The starting design is a nanobody modelled against a peptidase A2 domain-containing protein from Pleosporales. Every structure and binding verdict here is computed, and none is measured.

Target: MDTLPSPFSIEVNGKPIAKIGDGESTKTQAKVDSGSDAAVFELKNGRLGCGGWMLGRNLTEDRSMLPKKVLWFKMAEEQERTIQPVTAEKDGDSYVLMFGGKRLIEEDGDVLASLFDDELPIVIVKMK

Starting nanobody: QVQLVESGGGLVQAGGSLRLSCAASGRIYLLEETGWFRQAQGKEREFVATIKLSSGRTYYTNSVKGRFTISRDDATNTVYLQMNSLKPEDTAIYYCAALDDDDDDDDDGVYGKLYWGQGTQVTVSS

Predicted complex (target, then binder):
């Protein structure tokens, strides 16, 4: 599904994805950080939004086996079609998010998408 | 146009160490990245580690972090997987895999086309 019914936050290994700061540039690396306010997202038509920002993977990425960056896109400066869609699948009482068809991981505070299935971190979608 | 040859597999006791080698030949100047996958009997092939050849950046699957180290010898165009603190669960056929930077419109799938070696057996006994 490409739309969820209400706002939510996202935790990766018990750490929330932090709000993007007002002064940050477009294509800033998304972070998890327990010491910051959690971002509150809405998913509509494959677009994962938070205020004037979208979270996602760039359409054009390096060809690599490495995990892919999950970035903040400032919508005043970006076109939505250059951002890969985000989808959700219902999983019991919660959801599994897919970033360009891939699951989230965390590495040293960075939010990334893993190209290969492996020991994936616990990702929690907290509906508001 | 690229051939990959793994070596260094064998039988080792749990807690031991082994170093795998992946020697590349042919049009090796096209290679951007080299990594390792493994396949245990009755399981799907799984990712182990990769190294991006231009930057030296590495990535490891969680089950091997802290125990395995991938590296490259620029002089010999050989990629190594140093495997320490081996466990019986590490028993598998290990495959070297490489990604070239050749852009081809008929590449499909999530990642694109990889070149594969024939594999080398690693057996870790209790």
């Amino acid at each position: 599904m490409d739309t969820l019914p209400s706002p939510f936050s996202i935790e990766v290994n018990g750490k929330p994805i932090a709000k993007i700061g007002d002064g940050e540039s477009t294509k800033t690396q998304a972070k998890v950080d327990s010491g910051s306010d959690a971002a509150v997202f809405e998913l509509k038509n494959g677009r994962l939004g938070c205020g004037g920002w979208m979270l996602g993977r760039n359409l054009t990425e390096d060809r690599s086996m490495l995990p892919k960056k999950v970035l903040w896109f400032k919508m005043a400066e970006e076109q939505e079609r250059t951002i890969q869609p985000v989808t959700a699948e219902k999983d019991g009482d919660s959801y599994v998010l897919m970033f360009g068809g891939k699951r989230l991981i965390e590495e040293d505070g960075d939010v990334l998408a893993s190209l290969f299935d492996d020991e994936l971190p616990i990702v929690i979608v907290k509906m508001k | 146009q690229v051939q990959l040859v793994e070596s260094g597999g064998g039988l080792v006791q749990a807690g031991g160490s082994l170093r795998l080698s992946c020697a590349a030949s042919g049009r090796i100047y096209l290679l951007e990245e080299t990594g390792w996958f493994r396949q245990a009997q009755g399981k799907e092939r799984e990712f182990v580690a990769t190294i991006k050849l231009s930057s030296g950046r590495t990535y490891y699957t969680n089950s091997v972090k802290g125990r395995f180290t991938i590296s490259r010898d620029d002089a010999t165009n050989t990629v190594y997987l140093q495997m320490n603190s081996l466990k019986p669960e590490d028993t598998a056929i290990y495959y070297c895999a490489a990604l070239d930077d050749d852009d081809d419109d008929d590449d499909d799938g999530v990642y694109g086309k990889l070149y594969w070696g024939q594999g080398t057996q690693v057996t870790v006994s209790s």

With residues numbered sequentially along each chain, the binder sits against the target's Arg63–Pro67 loop. Its Glu33, Phe37 and Thr50 surround target Met65, while its Phe37, Phe47 and Tyr111 meet target Phe116. Binder Tyr59 rests on target Pro67, Ile105 and Glu107, and CDR3 aspartates form salt bridges with target Arg63. Each round alters the parent, the best design so far.

If binder aspartate 106 goes to tyrosine and tyrosine 111 to leucine, does the nanobody lose grip?

Prediction: No, its grip tightens. In CDR3, Asp106 has no stable contact, whereas tyrosine lies against target Thr60, Glu61 and Asp62. Leucine 111 keeps target Phe116 and adds Met65 and Leu115, a plausible hydrophobic match, though binder Leu99 leaves target Arg63. Neither substitution can be credited alone, and both enter the parent.

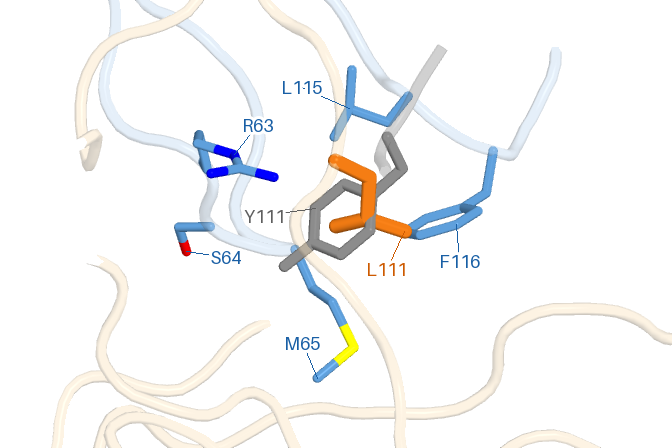
Tyrosine 111 to leucine, with the old side chain gray, the new one orange, and target residues including Met65, Leu115 and Phe116 blue. Here and below, any dashes link polar atoms that lie close in one sampled model; some don't hold up in repeat predictions, and the text doesn't count them.

Is a variant taking binder aspartates 107 and 108 to tyrosine tighter or looser than the parent?

Prediction: Neither; affinity is about the same. In CDR3, position 107 goes from grazing target Leu59, Glu61 and Arg63 to resting on Arg63. Position 108 keeps target Leu59 and adds Gln84 and Pro85. The extra contact brings no evident benefit, and the parent stays.

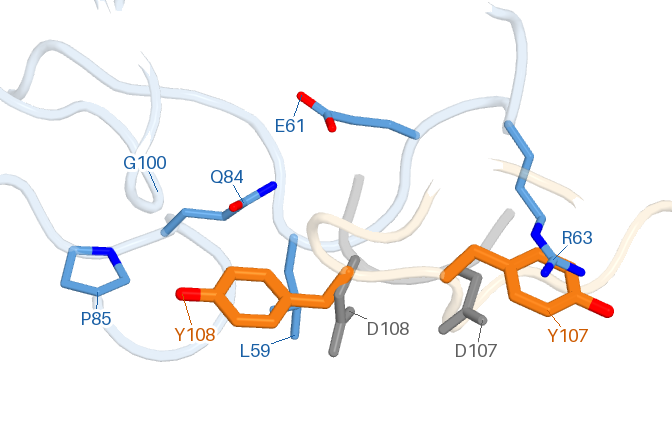
Aspartates 107 and 108 to tyrosine, near target Leu59, Arg63, Gln84 and Pro85.

What does binder glycine 109 to tyrosine do to affinity?

Prediction: It leaves it essentially unchanged. This CDR3 glycine only skims the target, around Leu59 and Leu115, and the ring finds no lasting partner. Binder Lys52 gains contact with target Leu66, but the substitution is not kept.

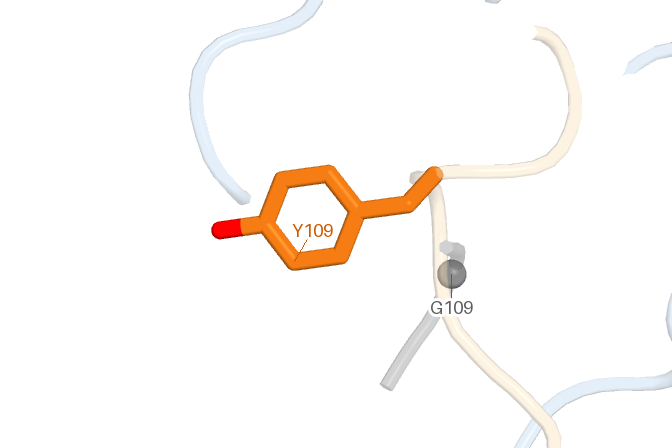
Glycine 109 to tyrosine, with no target residue near enough to draw.

Would binder tyrosine 59 to valine, together with aspartate 107 to glutamate, weaken the hold?

Prediction: Yes, greatly. In the parent, CDR2's Tyr59 covers target Pro67, Ile105 and Glu107, while Asp107 merely brushes the surface. The variant cannot be placed reliably and is dropped. Losing the broad ring is the likelier cause, though this round cannot separate the two changes.

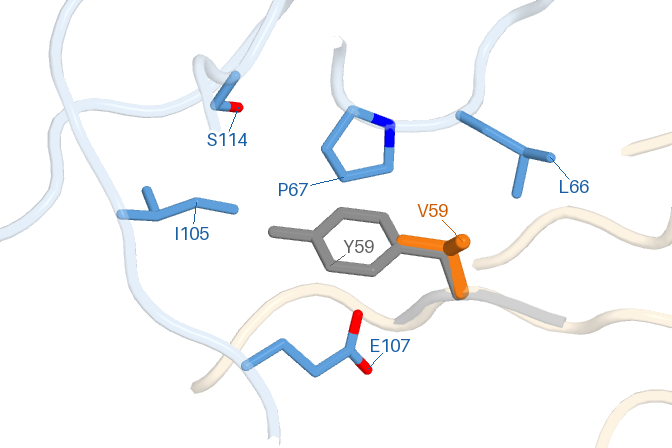
Tyrosine 59 to valine, overlaid on the parent's pose near target Pro67, Ile105 and Glu107.

Does binder leucine 99 to phenylalanine make a tighter or a looser binder?

Prediction: Looser. This CDR3 leucine sits on target Ser64 and Met65; phenylalanine lies along Asp62, Arg63 and Ser64 instead, and the binder shifts. Despite new contacts with target Leu66 and Glu107, binder Glu33 loses Met65, Phe37 loses Phe116, and Lys52 loses its salt bridge to Asp62. The ring seems too bulky, so leucine stays.

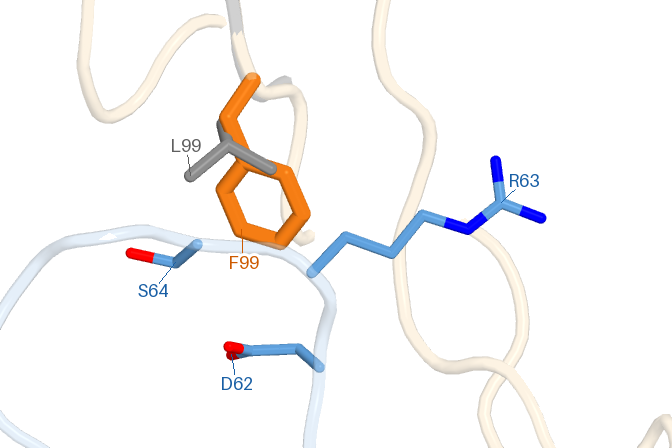
Leucine 99 to phenylalanine, beside target Asp62, Arg63 and Ser64.

How does affinity respond to binder threonine 50 to glutamine?

Prediction: It falls sharply. Thr50, in CDR2, presses against target Met65, and with glutamine no dependable pose emerges. A longer polar side chain probably fits poorly beside the greasy methionine. Threonine is retained.

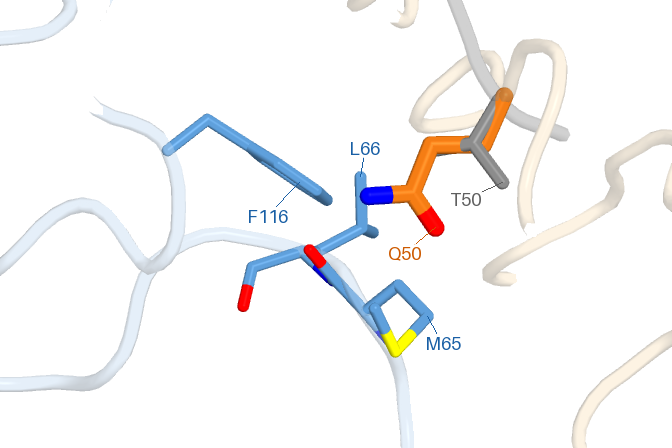
Threonine 50 to glutamine, near target Met65, Leu66 and Phe116.

With binder tyrosine 59 changed to asparagine, would the grip slacken?

Prediction: Yes, by a wide margin. The docking becomes uncertain, and the variant is discarded. With this position now changed alone, the inference is firmer that target Pro67 and Ile105 need a broad ring, which neither asparagine nor valine supplies.

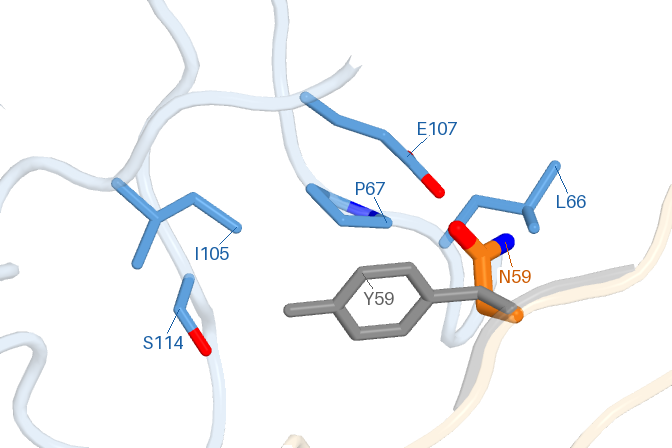
Tyrosine 59 to asparagine, overlaid on the parent's pose near target Pro67, Ile105 and Glu107.

Relative to the parent, is binder tyrosine 106 to tryptophan tighter or looser?

Prediction: Neither; the two roughly match. Tryptophan keeps target Thr60 but gives up Glu61 and Asp62, suggesting that those contacts contribute little. Tyrosine remains.

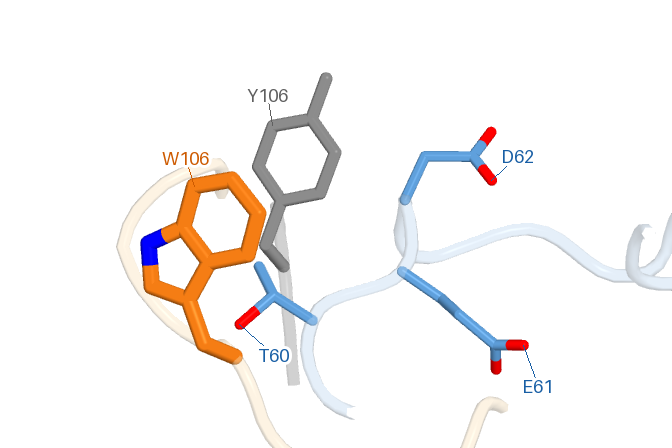
Tyrosine 106 to tryptophan, beside target Thr60, Glu61 and Asp62.

What do binder aspartate 104 to glutamine and glycine 112 to arginine do to affinity?

Prediction: They lower it. Both lie in CDR3, where position 104 holds no steady contact either way. Gly112 makes a backbone-to-backbone hydrogen bond with target Arg63; arginine instead leans on that like-charged residue, and binder Leu111 and Leu114 come off target Met65. This points to position 112 without isolating it. Neither change is kept.

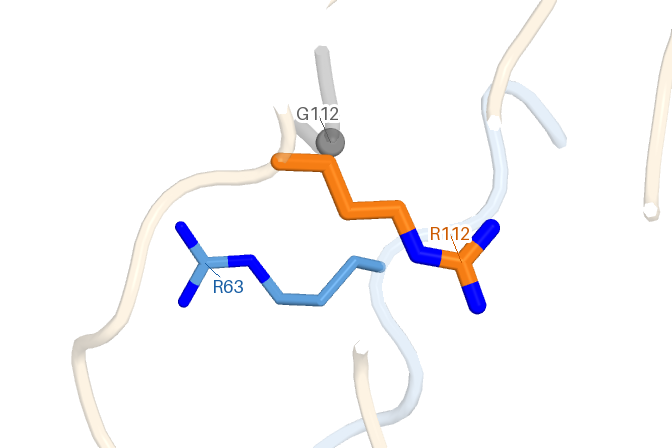
Glycine 112 to arginine, next to target Arg63.

If binder glycine 35 becomes tyrosine, does the hold loosen?

Prediction: Yes, severely. This CDR1 glycine is only just in reach of target Met65. Tyrosine lies against the methionine and hydrogen-bonds to its backbone, but binder Glu33, Phe37 and Thr50 all lose it, even as Thr50 and Lys52 gain target Leu66. The ring apparently fills space that Met65 needs, and glycine stays.

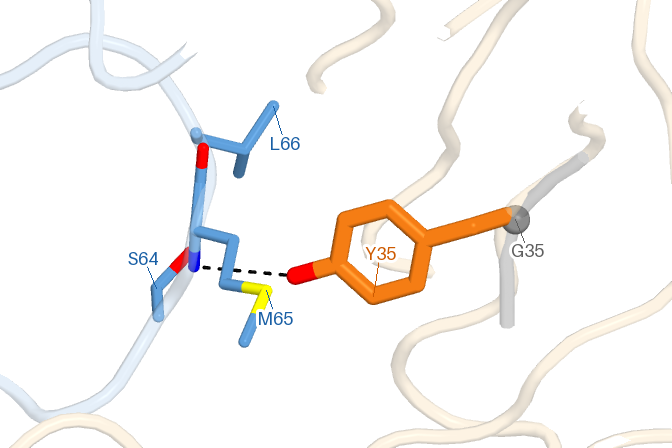
Glycine 35 to tyrosine, beside target Ser64, Met65 and Leu66.

Does pairing binder aspartate 104 to serine with tyrosine 106 to phenylalanine give a tighter or looser complex?

Prediction: Neither, to any clear degree. Serine grazes target Arg63 where aspartate had no regular partner, and phenylalanine retains only target Thr60. The tyrosine's hydroxyl looks dispensable here. The parent is unchanged.

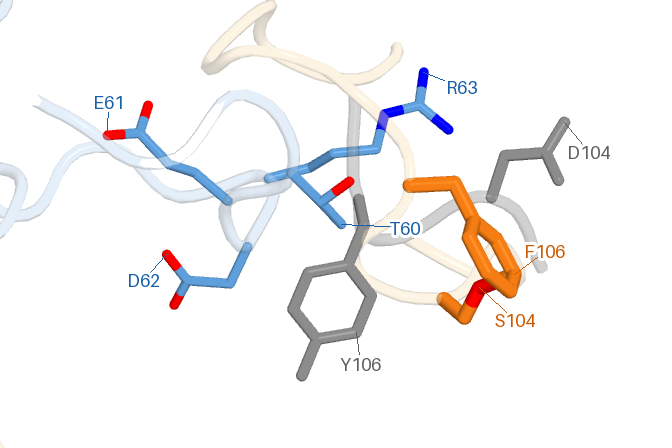
Aspartate 104 to serine and tyrosine 106 to phenylalanine, near target Thr60 through Arg63.

What becomes of affinity with binder leucine 111 to glutamate?

Prediction: It stays about level. Glutamate keeps target Phe116 but loses Met65 and Leu115. Elsewhere, binder Lys113 settles against target Arg63, and binder Glu46 nears the like-charged target Asp118. The contacts do not explain this tolerance, but a hydrophobic residue appears optional at 111. Leucine is carried on.

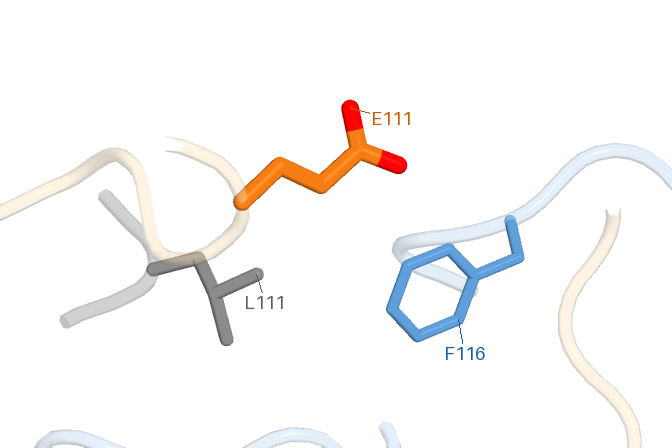
Leucine 111 to glutamate, next to target Phe116.

Would binder glutamate 33 to aspartate cost the nanobody grip?

Prediction: No, it grips more firmly. In CDR1, glutamate touches and hydrogen-bonds to target Ser64 and Met65, the latter through its backbone; aspartate only rests on Ser64. Binder Phe47 gains a backbone hydrogen bond to target Asp118 and Thr50 reaches target Leu66, although binder Glu46 sits near Asp118's like charge. The shorter side chain may let the surfaces settle together better. This variant becomes the parent.

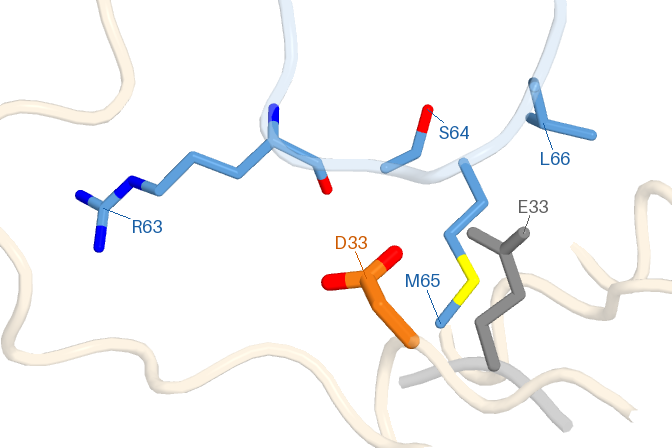
Glutamate 33 to aspartate, beside target Arg63 through Leu66.

Against this parent, is binder alanine 97 to isoleucine tighter or looser?

Prediction: Looser. At the base of CDR3, alanine hardly reaches target Met65, while isoleucine presses on it. Binder Asp101 gains contact with target Arg63, but Phe37 loses Met65, Thr50 loses Leu66, and Thr61 loses its hydrogen bond to Glu119. Binder Glu32 also approaches the acidic target Asp62. Crowding around Met65 is again a plausible cause, and alanine stays.

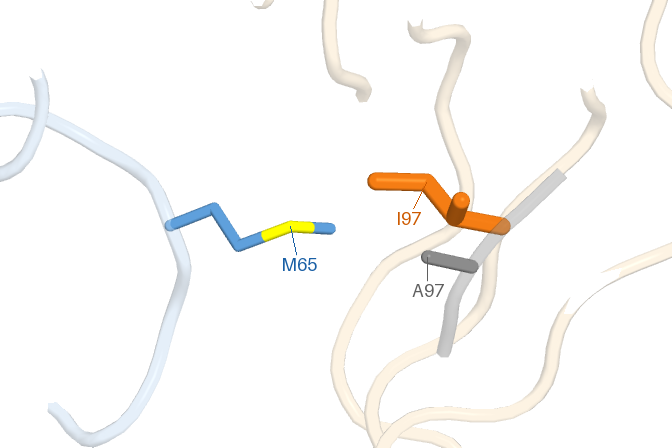
Alanine 97 to isoleucine, next to target Met65.

How do binder tyrosine 59 to aspartate and tyrosine 106 to phenylalanine affect affinity?

Prediction: They reduce it. Aspartate keeps target Pro67, loses Ile105 and puts a negative charge near Glu107. Tyr106 rests on target Arg63 in this parent, whereas phenylalanine has no persistent contact. Earlier rounds make position 59 the main suspect, though both could contribute. The pair is set aside.

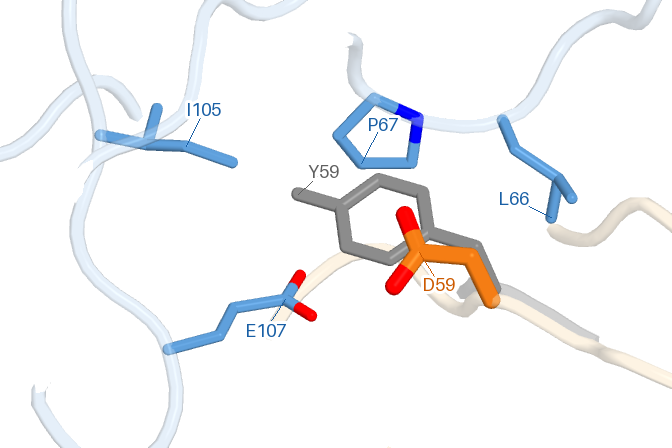
Tyrosine 59 to aspartate, near target Pro67, Ile105 and Glu107.

If binder aspartate 108 turns to glycine, is grip lost?

Prediction: No, it stays much the same. Neither residue engages the target consistently, so this CDR3 side chain seems to matter little. The parent stands.

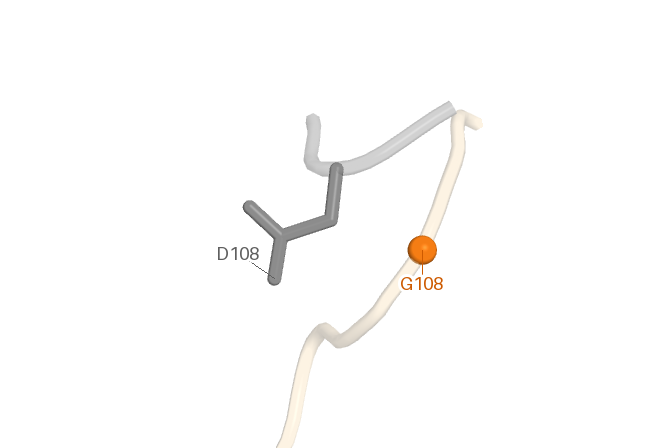
Aspartate 108 to glycine, with no target residue close enough to show.

Is the binder tighter or looser with leucine 114 changed to asparagine?

Prediction: Much looser. This CDR3 leucine lies against target Met65, while asparagine only brushes Arg63. The pose moves: binder Asp33 leaves target Ser64, Phe37 leaves Phe116, and Glu32 nears the like-charged Asp62, although Phe47 picks up Met65. A polar amide probably cannot replace leucine's hydrophobic cover. Leucine is kept.

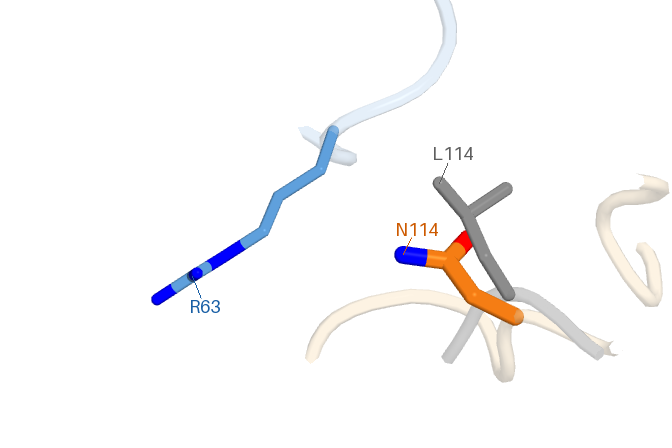
Leucine 114 to asparagine, near target Arg63.

The best design overall carries glutamate 33 to aspartate, aspartate 106 to tyrosine and tyrosine 111 to leucine. It is predicted to bind far better than the start, with moderate confidence in the modelled interface.

Final nanobody: QVQLVESGGGLVQAGGSLRLSCAASGRIYLLEDTGWFRQAQGKEREFVATIKLSSGRTYYTNSVKGRFTISRDDATNTVYLQMNSLKPEDTAIYYCAALDDDDDDYDDGVLGKLYWGQGTQVTVSS

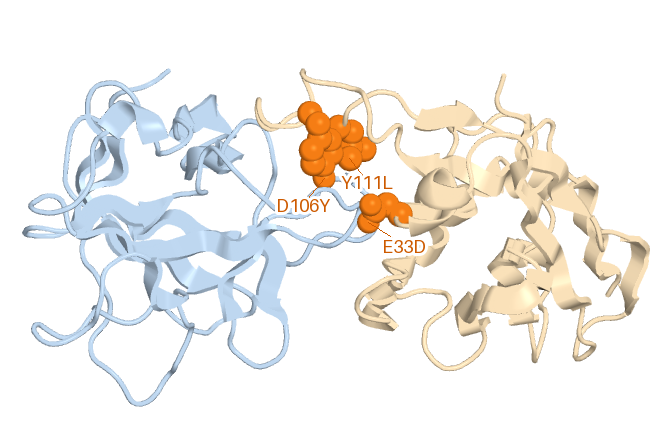
The whole final complex, with the target pale blue, the binder pale orange and the substituted side chains as orange spheres.

What does this target want from a binder?

The predictions favor a snug, largely nonpolar seat for target Met65, formed by binder Phe37, compact Thr50 and hydrophobic Leu114, with Gly35 and Ala97 kept small. They also favor tyrosine at binder position 59 over target Pro67 and Ile105, leucine over phenylalanine at 99, and aspartate over glutamate at 33.

In the final model, binder Phe37 and Phe47 cover target Phe116, binder Asp101 forms a salt bridge with target Arg63, and binder residues 61–63 hydrogen-bond to target Glu119, though no round varies these positions. Binder positions 106 to 109 and 111 look tolerant, and extra contacts there do not reliably help.

The models argue against added bulk at binder positions 35, 97 and 99, polar amides at 50 and 114, smaller or acidic residues at 59, and probably arginine at 112, beside target Arg63.